Fitting an antibody to 2-oxoglutarate carboxylase

How does an antibody grip a surface where oily side chains sit among charged ones? This site on the large subunit of bacterial 2-oxoglutarate carboxylase mixes methionines and prolines with acids, lysines and exposed backbone. A binder has to cover the nonpolar parts while finding partners for the polar groups it takes away from water.

The target sequence: MSEIIVAPMPGKVIKILVNVGDQVKEDDEIMILEAMKMENSIFCTATGPIQEIRIKEGDSVNTDQALFVLG

The starting antibody Fv: VH: EVQLVQSGAEVKKPGASVKVSCKASGYTFTDYTMHWVRQAPGQGLEWIGGIIPLFGVTYYRRKFQGRVTMTADTSTSTVYMELSSLRSEDTAVYYCARPGEGDGEDIEAFEYWGQGTLVTVSS VL: DVQVTQSPSSLSASVGDRVTITCRSSQSLLSLKGYNYLSWYLHKPGKAPQLLIYDASNRLSGVPDRFSGSGSGTDFTLTISSLQPEDFATYYCLQSRFTRGTFGQGTKVEIK

Here is the predicted structure of the unmutated complex.
């Protein structure tokens, strides 16, 4: 069963901290999003390997936009 | 002038819940995050969590995850913190706090504070 | 979670003394934009905490010149150049990088 990690708010992707194939666990920091003129850590909400990364650094994202797929 | 006014003191029994309010004025409510900080007797300051009212996004210190809920009502410019399954160690003064403007740039330091709300949990 | 350690836990000093308090973070607080997410607070019983220093070294408007902050990344210092009677309080650093805040355990400054 795959899990999808979504953007909690609109913002700009500043840095992606993980790669496809990395094993992540709940509450790992996986991305930095610029929102509200601040750097916001995006924390993983599930445990598993990163199957897919759907965004790149510099992208603008909207609330609920898929960012990562975990396998 | 920025003001944060909190609800009054509460006395609760173990296992109950408490909901503390923080009414903001003097600024555009949705432009800033709001945070909750507590201090138990004889202890240091402890950050509980925060909310981004514009988006309703919350983030909590891990030890409070599952027991705390923060909400915002933009029509009344009020943030609420509800803490459930209260224990005696939850006795504390609870503060709401807002980041400052700084020099017009990125500041995540709490310049503005509510007056504090004493929550006492006793059997 | 980011760990933040303050030193010392308490100290006694005389009016006019120079006081130094340190704060160490387990992770760098320096943002990608060069902002240090480290701030310093003064707290007296019965009152809300009071912000003194933000961005590691920027004094908030209205805070006396005797308060200064320094450091970057993981190691930070608050200095009170000439302690005054009203400076008797507990001081806290706060890391606020990574969305979740962490206060140091506090430093109680007692006037002899």
């Amino acid at each position: 069963m795959s899990e999808i990690i979504v953007a909690p708010m609109p913002g700009k992707v500043i840095k992606i901290l993980v790669n496809v194939g990395d094993q992540v666990k709940e509450d790992d920091e996986i991305m930095i999003l610029e929102a509200m003129k601040m750097e916001n850590s995006i924390f993983c909400t599930a445990t598993g390997p990163i199957q897919e990364i759907r965004i790149k650094e510099g992208d603008s994202v909207n609330t609920d936009q898929a960012l990562f797929v975990l396998g | 002038e920025v003001q944060l006014v909190q609800s009054g003191a509460e006395v609760k029994k173990p296992g109950a819940s408490v909901k503390v309010s923080c009414k903001a004025s003097g600024y555009t409510f949705t432009d800033y995050t709001m945070h909750w900080v507590r201090q138990a007797p004889g202890q240091g300051l402890e950050w509980i969590g925060g909310i981004i009212p514009l988006f309703g996004v919350t983030y909590y210190r891990r030890k409070f995850q599952g027991r705390v809920t923060m909400t915002a009502d933009t029509s009344t410019s009020t943030v609420y913190m509800e803490l459930s399954s209260l224990r005696s160690e939850d006795t504390a003064v609870y503060y709401c706090a807002r980041p400052g403007e700084g020099d017009g740039e990125d500041i995540e330091a709490f310049e503005y504070w509510g007056q504090g709300t004493l929550v006492t949990v006793s059997s | 979670d980011v760990q933040v350690t303050q030193s010392p836990s308490s100290l006694s000093a005389s009016v006019g003394d120079r006081v130094t308090i340190t704060c160490r973070s387990s992770q760098s607080l320096l943002s990608l934009k060069g902002y240090n997410y480290l701030s310093w607070y003064l707290h007296k019983p019965g009152k809300a905490p009071q912000l003194l220093i933000y961005d590691a070294s920027n004094r908030l408007s209205g805070v006396p010149d005797r308060f200064s902050g320094s450091g970057s990344g993981t190691d930070f210092t608050l200095t009170i150049s000439s302690l005054q009677p009203e400076d008797f309080a507990t001081y806290y650093c706060l890391q606020s990088r990574f969305t979740r805040g962490t206060f140091g355990q506090g430093t109680k400054v007692e006037i002899k």

All structures and outcomes here are predictions from a model, and none has been checked by experiment. Antibody residues are marked HC for heavy chain or LC for light chain, and unmarked residues belong to the target. Numbering runs sequentially along each chain, not by an antibody scheme.

What does LC R97N/F98L do to the starting design? It is predicted to be damaging. In the original CDR-L3 loop, LC Arg97 forms a salt bridge with Glu39 and LC Phe98 rests against Glu29. Losing a positive charge near these acids may matter, but the mutant cannot be placed reliably on the target, so its contacts are unknown.

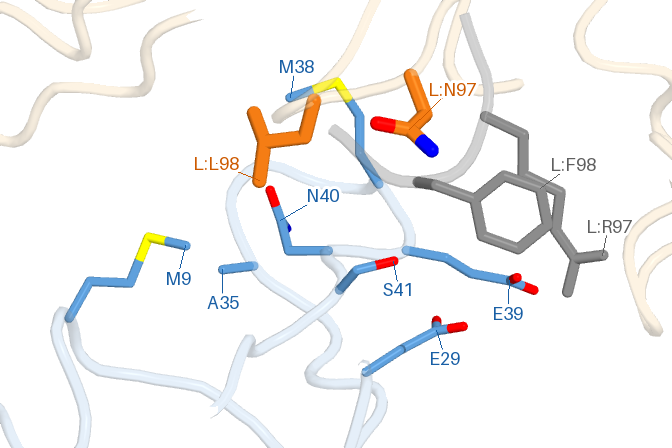
LC R97N/F98L is overlaid on the starting pose near Glu29 and Glu39, with old side chains gray, new ones orange and target residues blue. Only one of the repeated predictions is pictured each time, with dashes for its possible hydrogen bonds; the text counts only contacts that most of the models share.

How does HC F55Y, in CDR-H2, fare? It is expected to enhance affinity, and this mutant becomes the current lead. HC Phe55 lies against Met9, Pro10 and Met36, and the tyrosine keeps the first two. Its hydroxyl may suit a partly exposed position, though no new contact accounts for the gain.

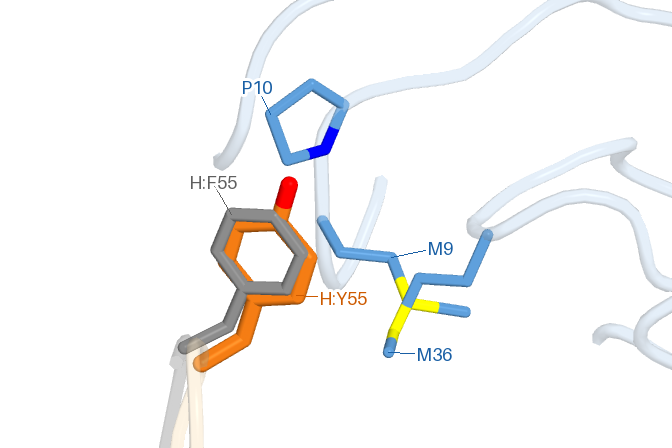
HC F55Y is shown with Met9, Pro10 and Met36.

What about adding LC L32E/F98T? The mutant is predicted to bind more tightly, and both replacements carry forward. In CDR-L1, LC Glu32 keeps the leucine's contact with Ile14 and backbone hydrogen bond to Glu39, while adding packing against Lys15 and Glu39 and a salt bridge to Lys15. LC Phe98 only grazes the target, whereas LC Thr98 bonds to Ser41 through its backbone. LC Thr99 loses contact with Phe43. Either replacement could supply the benefit.

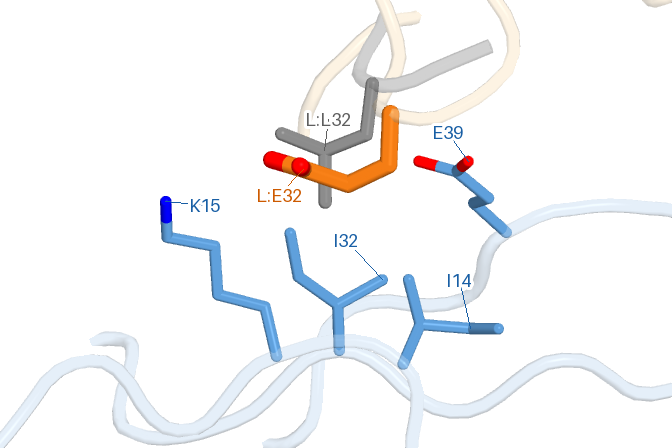
LC L32E appears beside Ile14, Lys15, Ile32 and Glu39.

Does HC T33P, in CDR-H1, make a difference? It is predicted to be tolerated, with no clear gain, so the current lead stays. Threonine and proline both touch Met38, suggesting that either small side chain can serve.

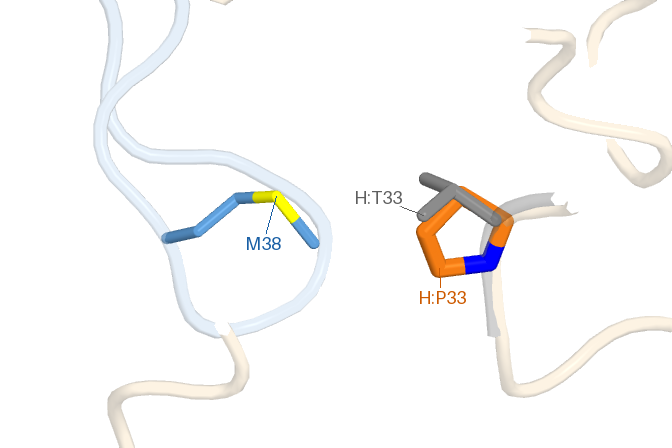
HC T33P is drawn next to Met38.

What happens with LC Y37R, in CDR-L1? This replacement is computed to be favorable and joins the current lead. LC Tyr37 hydrogen-bonds to the Glu39 backbone, yet the arginine has no lasting target contact. Instead, LC Ser31 gains a hydrogen bond to Glu39, and LC Lys33 gains bonds to Glu39 and the Lys37 backbone. The benefit may therefore come from the loop settling differently, even though the LC Glu32 salt bridge and the LC Thr98 bond to Ser41 disappear.

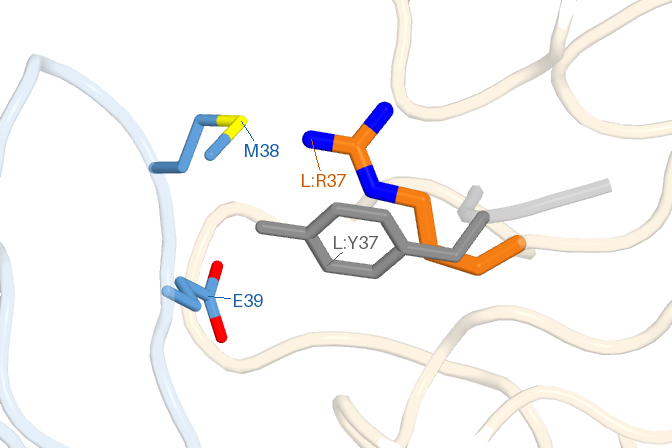
LC Y37R is shown with Met38 and Glu39.

Where does HC Y55F with LC R97W leave the design? It is less likely to bind, by the model. The ring at HC position 55 touches Met9, Pro10 and Met36 either way. LC Arg97, which pairs with Glu29 in the current lead, gives way to a tryptophan against Ile32. Both the lost salt bridge and the reversal of an earlier favorable replacement could contribute.

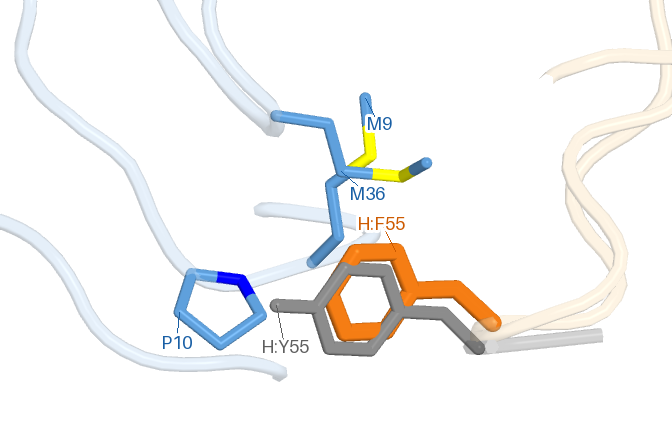
HC Y55F appears with Met9, Pro10 and Met36.

What is the effect of LC R100Y, in CDR-L3? It is expected to reduce affinity. LC Arg100 pairs with Asp27 and leans on Phe43, and tyrosine retains only the latter contact. Other losses include the LC Ser31 bond to Glu39 and the packing of LC Thr99 against Ser41, so the cost may extend beyond the missing charge.

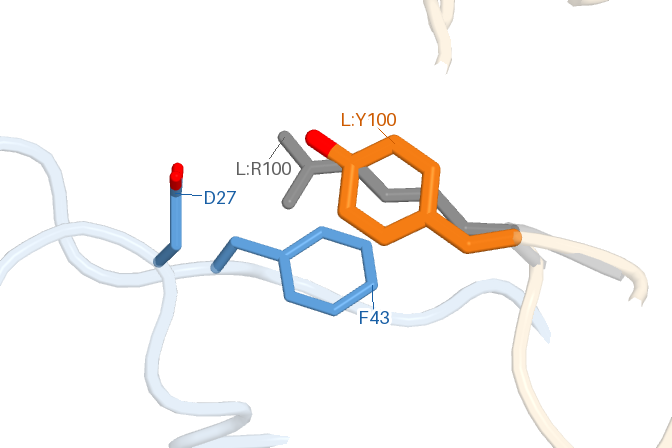
LC R100Y is drawn with Asp27 and Phe43.

How do the heavy-chain loops take HC T33R/V57Y? The pair is computed to be unfavorable. HC Arg33 presses more closely on Met38 than threonine does and bonds to Asn40, while HC Tyr57 keeps the valine's contacts with Pro8 and Met9. However, HC Tyr59, HC Glu108 and LC Ser31 all lose hydrogen bonds to the target. The larger side chains may nudge their neighbors out of position.

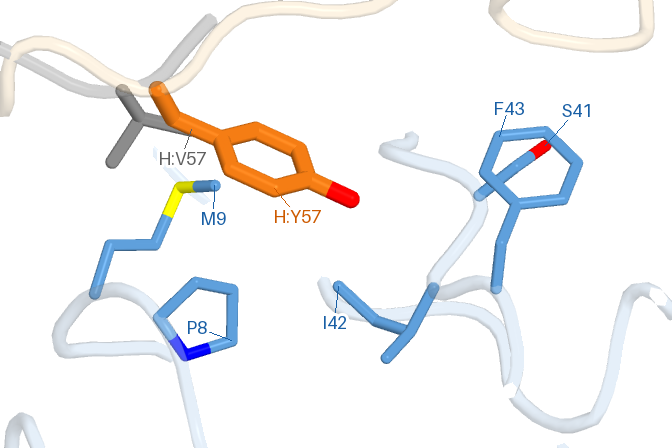
HC V57Y is shown with target residues including Pro8, Met9 and Phe43.

And LC R97H/T99H? The mutant is predicted to bind more weakly. LC His97 gives up the arginine's salt bridge to Glu29 and finds no stable partner. LC His99 trades the threonine's hydrogen bonds with Ser41 for a bond to Asn40 and packing against Met38 and Asn40. Mostly neutral and fairly bulky, histidine may be a poor substitute at either position.

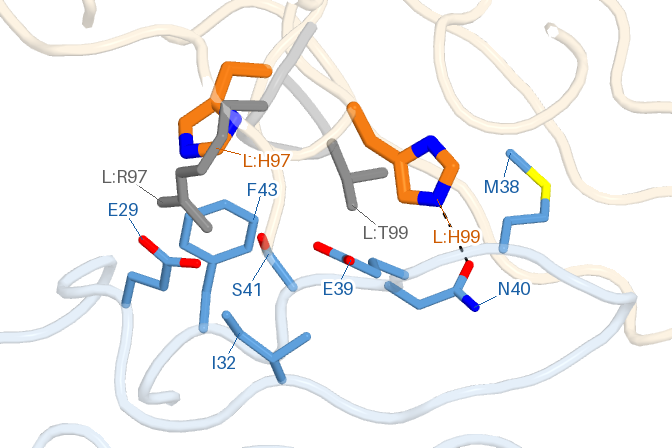
LC R97H/T99H appears near Glu29, Met38, Asn40 and Ser41.

Does LC K33R shift the balance? Predicted affinity is about the same, and the current lead keeps its lysine. Arginine preserves the salt bridge to Glu34 and the hydrogen bonds to Lys37 and Glu39, as its similar charge and reach would suggest. An added contact with Met38 brings no evident benefit.

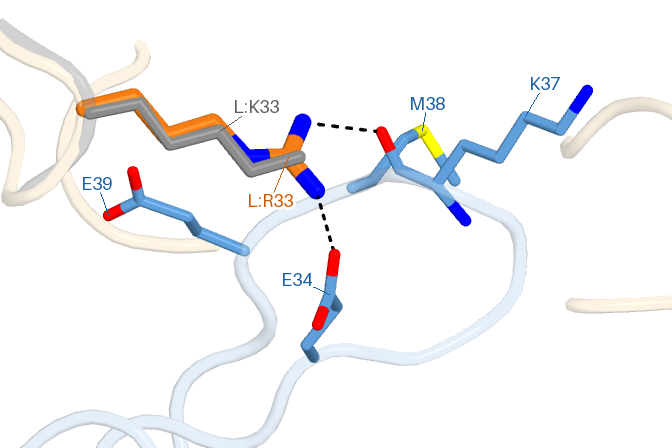
LC K33R is drawn among Glu34, Lys37, Met38 and Glu39.

What comes of LC T99L? It is predicted to be damaging. LC Thr99 engages Ser41 through both side-chain and backbone hydrogen bonds, while leucine merely brushes Asn40 and Ser41. With nothing else replaced, this mutant suggests that a small hydroxyl-bearing residue suits this polar strand.

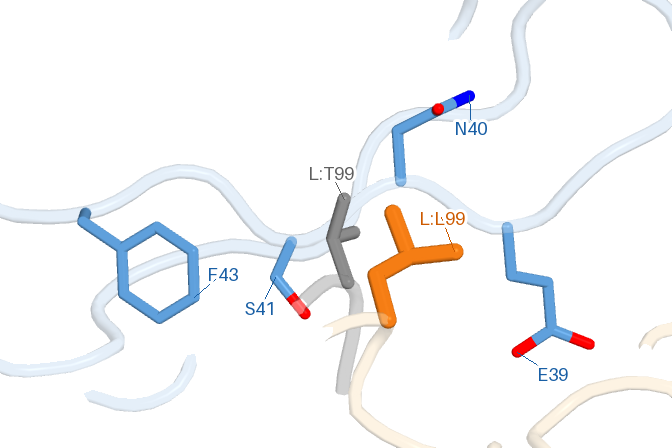
LC T99L is shown beside Glu39, Asn40, Ser41 and Phe43.

How does LC R100Q compare with the current lead? By the model, it is less likely to bind. Glutamine still reaches Phe43, but its neutral amide cannot reproduce the salt bridge to Asp27. LC Thr99 again loses its packing against Ser41.

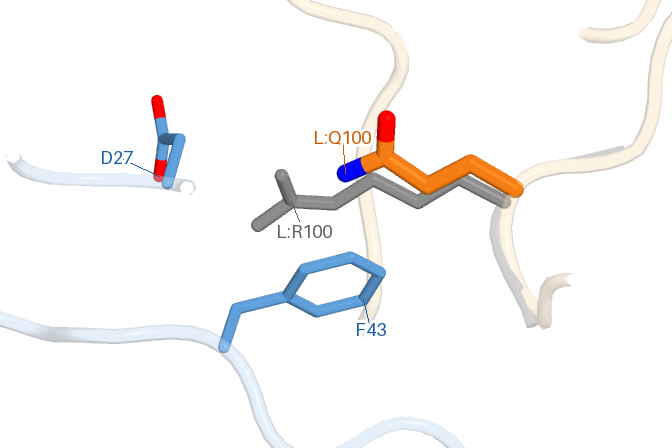
LC R100Q appears with Asp27 and Phe43.

What follows from LC K33S? It is computed to be roughly neutral and is not kept. The Glu34 salt bridge and the bond to Lys37 go, but serine holds the backbone bond to Glu39 and adds another through its hydroxyl. That new bond may offset the losses.

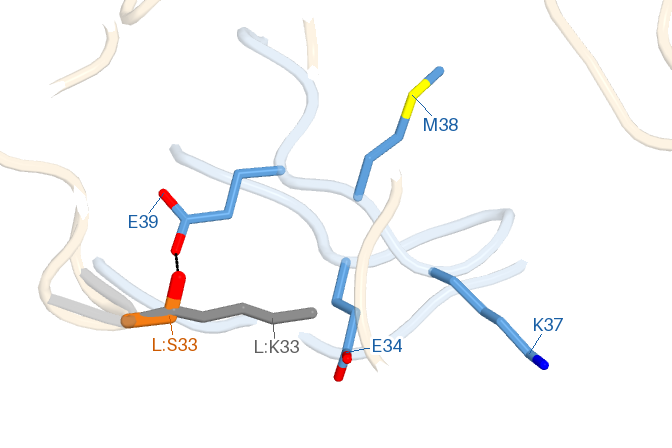
LC K33S is shown with Glu34, Lys37, Met38 and Glu39.

What about LC R100I? It is predicted to be tolerated, about level with the current lead, which stays. Isoleucine keeps the Phe43 contact and loses the Asp27 salt bridge, just as tyrosine and glutamine do, so that bridge appears dispensable. A branched nonpolar side chain might fit Phe43 well enough to compensate, but the contacts alone do not explain the difference.

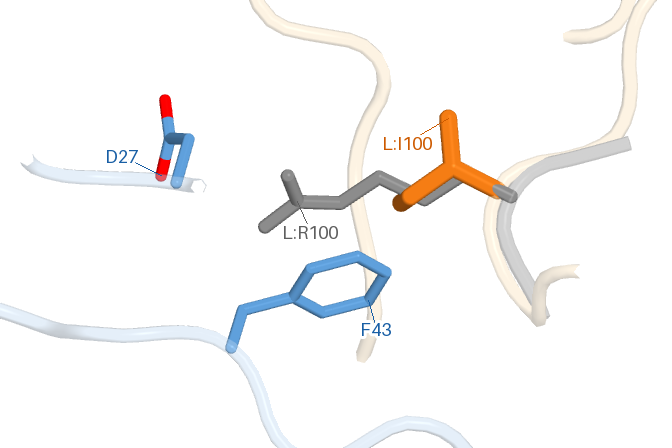
LC R100I is drawn beside Asp27 and Phe43.

Does HC E108Y, in CDR-H3, change the outlook? Expected affinity is essentially unchanged, so the glutamate remains. Both residues lie against Met38 and hydrogen-bond to the Glu39 backbone, which suggests that these contacts matter more than charge. In CDR-L1, LC Glu32 gains packing while LC Ser31 and LC Lys33 lose hydrogen bonds.

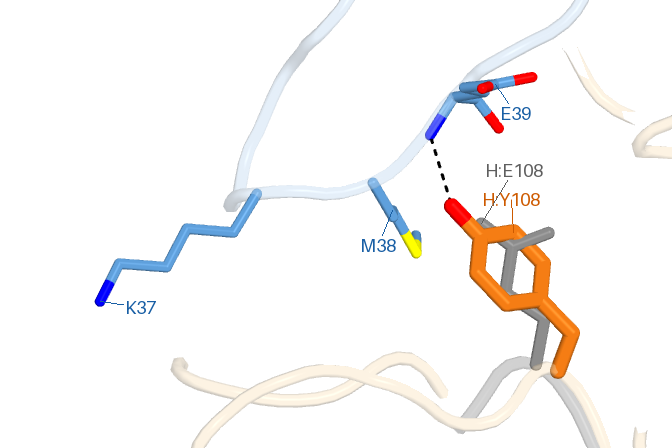
HC E108Y appears with Lys37, Met38 and Glu39.

The best design of the series combines HC F55Y with LC L32E/Y37R/F98T. It is predicted to bind far more tightly than the start, and its interface is modelled with confidence.

Its sequence: VH: EVQLVQSGAEVKKPGASVKVSCKASGYTFTDYTMHWVRQAPGQGLEWIGGIIPLYGVTYYRRKFQGRVTMTADTSTSTVYMELSSLRSEDTAVYYCARPGEGDGEDIEAFEYWGQGTLVTVSS VL: DVQVTQSPSSLSASVGDRVTITCRSSQSLLSEKGYNRLSWYLHKPGKAPQLLIYDASNRLSGVPDRFSGSGSGTDFTLTISSLQPEDFATYYCLQSRTTRGTFGQGTKVEIK

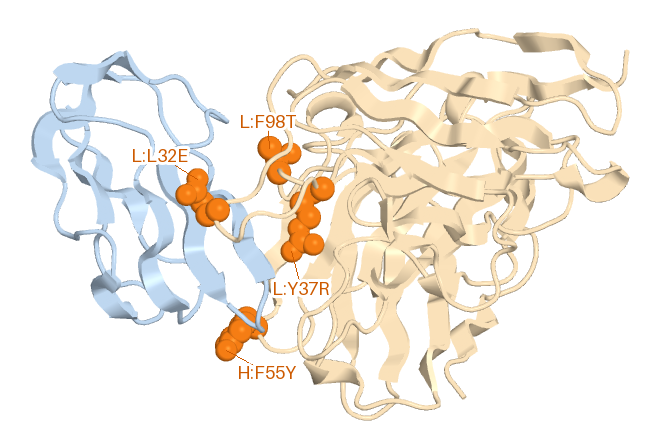
The whole final complex shows the target in pale blue and the antibody in pale orange, with side chains that differ from the start as orange spheres.

So what does this target want? Over Pro8, Met9, Pro10 and Met36, the predictions favor a largely nonpolar cover from HC Ile52, HC Tyr55 and HC Val57, with tyrosine preferred to phenylalanine. Along the strand from Met38 to Ser41, they favor hydrogen bonds, supplied by LC residues 31 to 33, LC Thr99, HC Tyr59 and HC Glu108. LC position 33 and HC position 108 accept different side chains that keep a bond to Glu39. Arginine is preferred at LC position 37, apparently for an indirect effect, and LC Glu32 and LC Thr98 are supported only as a pair.

Near the acids Asp27 and Glu29, the favored design places HC Arg62, LC Arg97 and LC Arg100, although isoleucine can stand in for the last. The predictions argue against tyrosine or glutamine at LC position 100, leucine at LC position 99, and enlarging HC positions 33 and 57 together. Replacing LC Arg97 also looks risky, though every mutant lacking it carries another replacement too.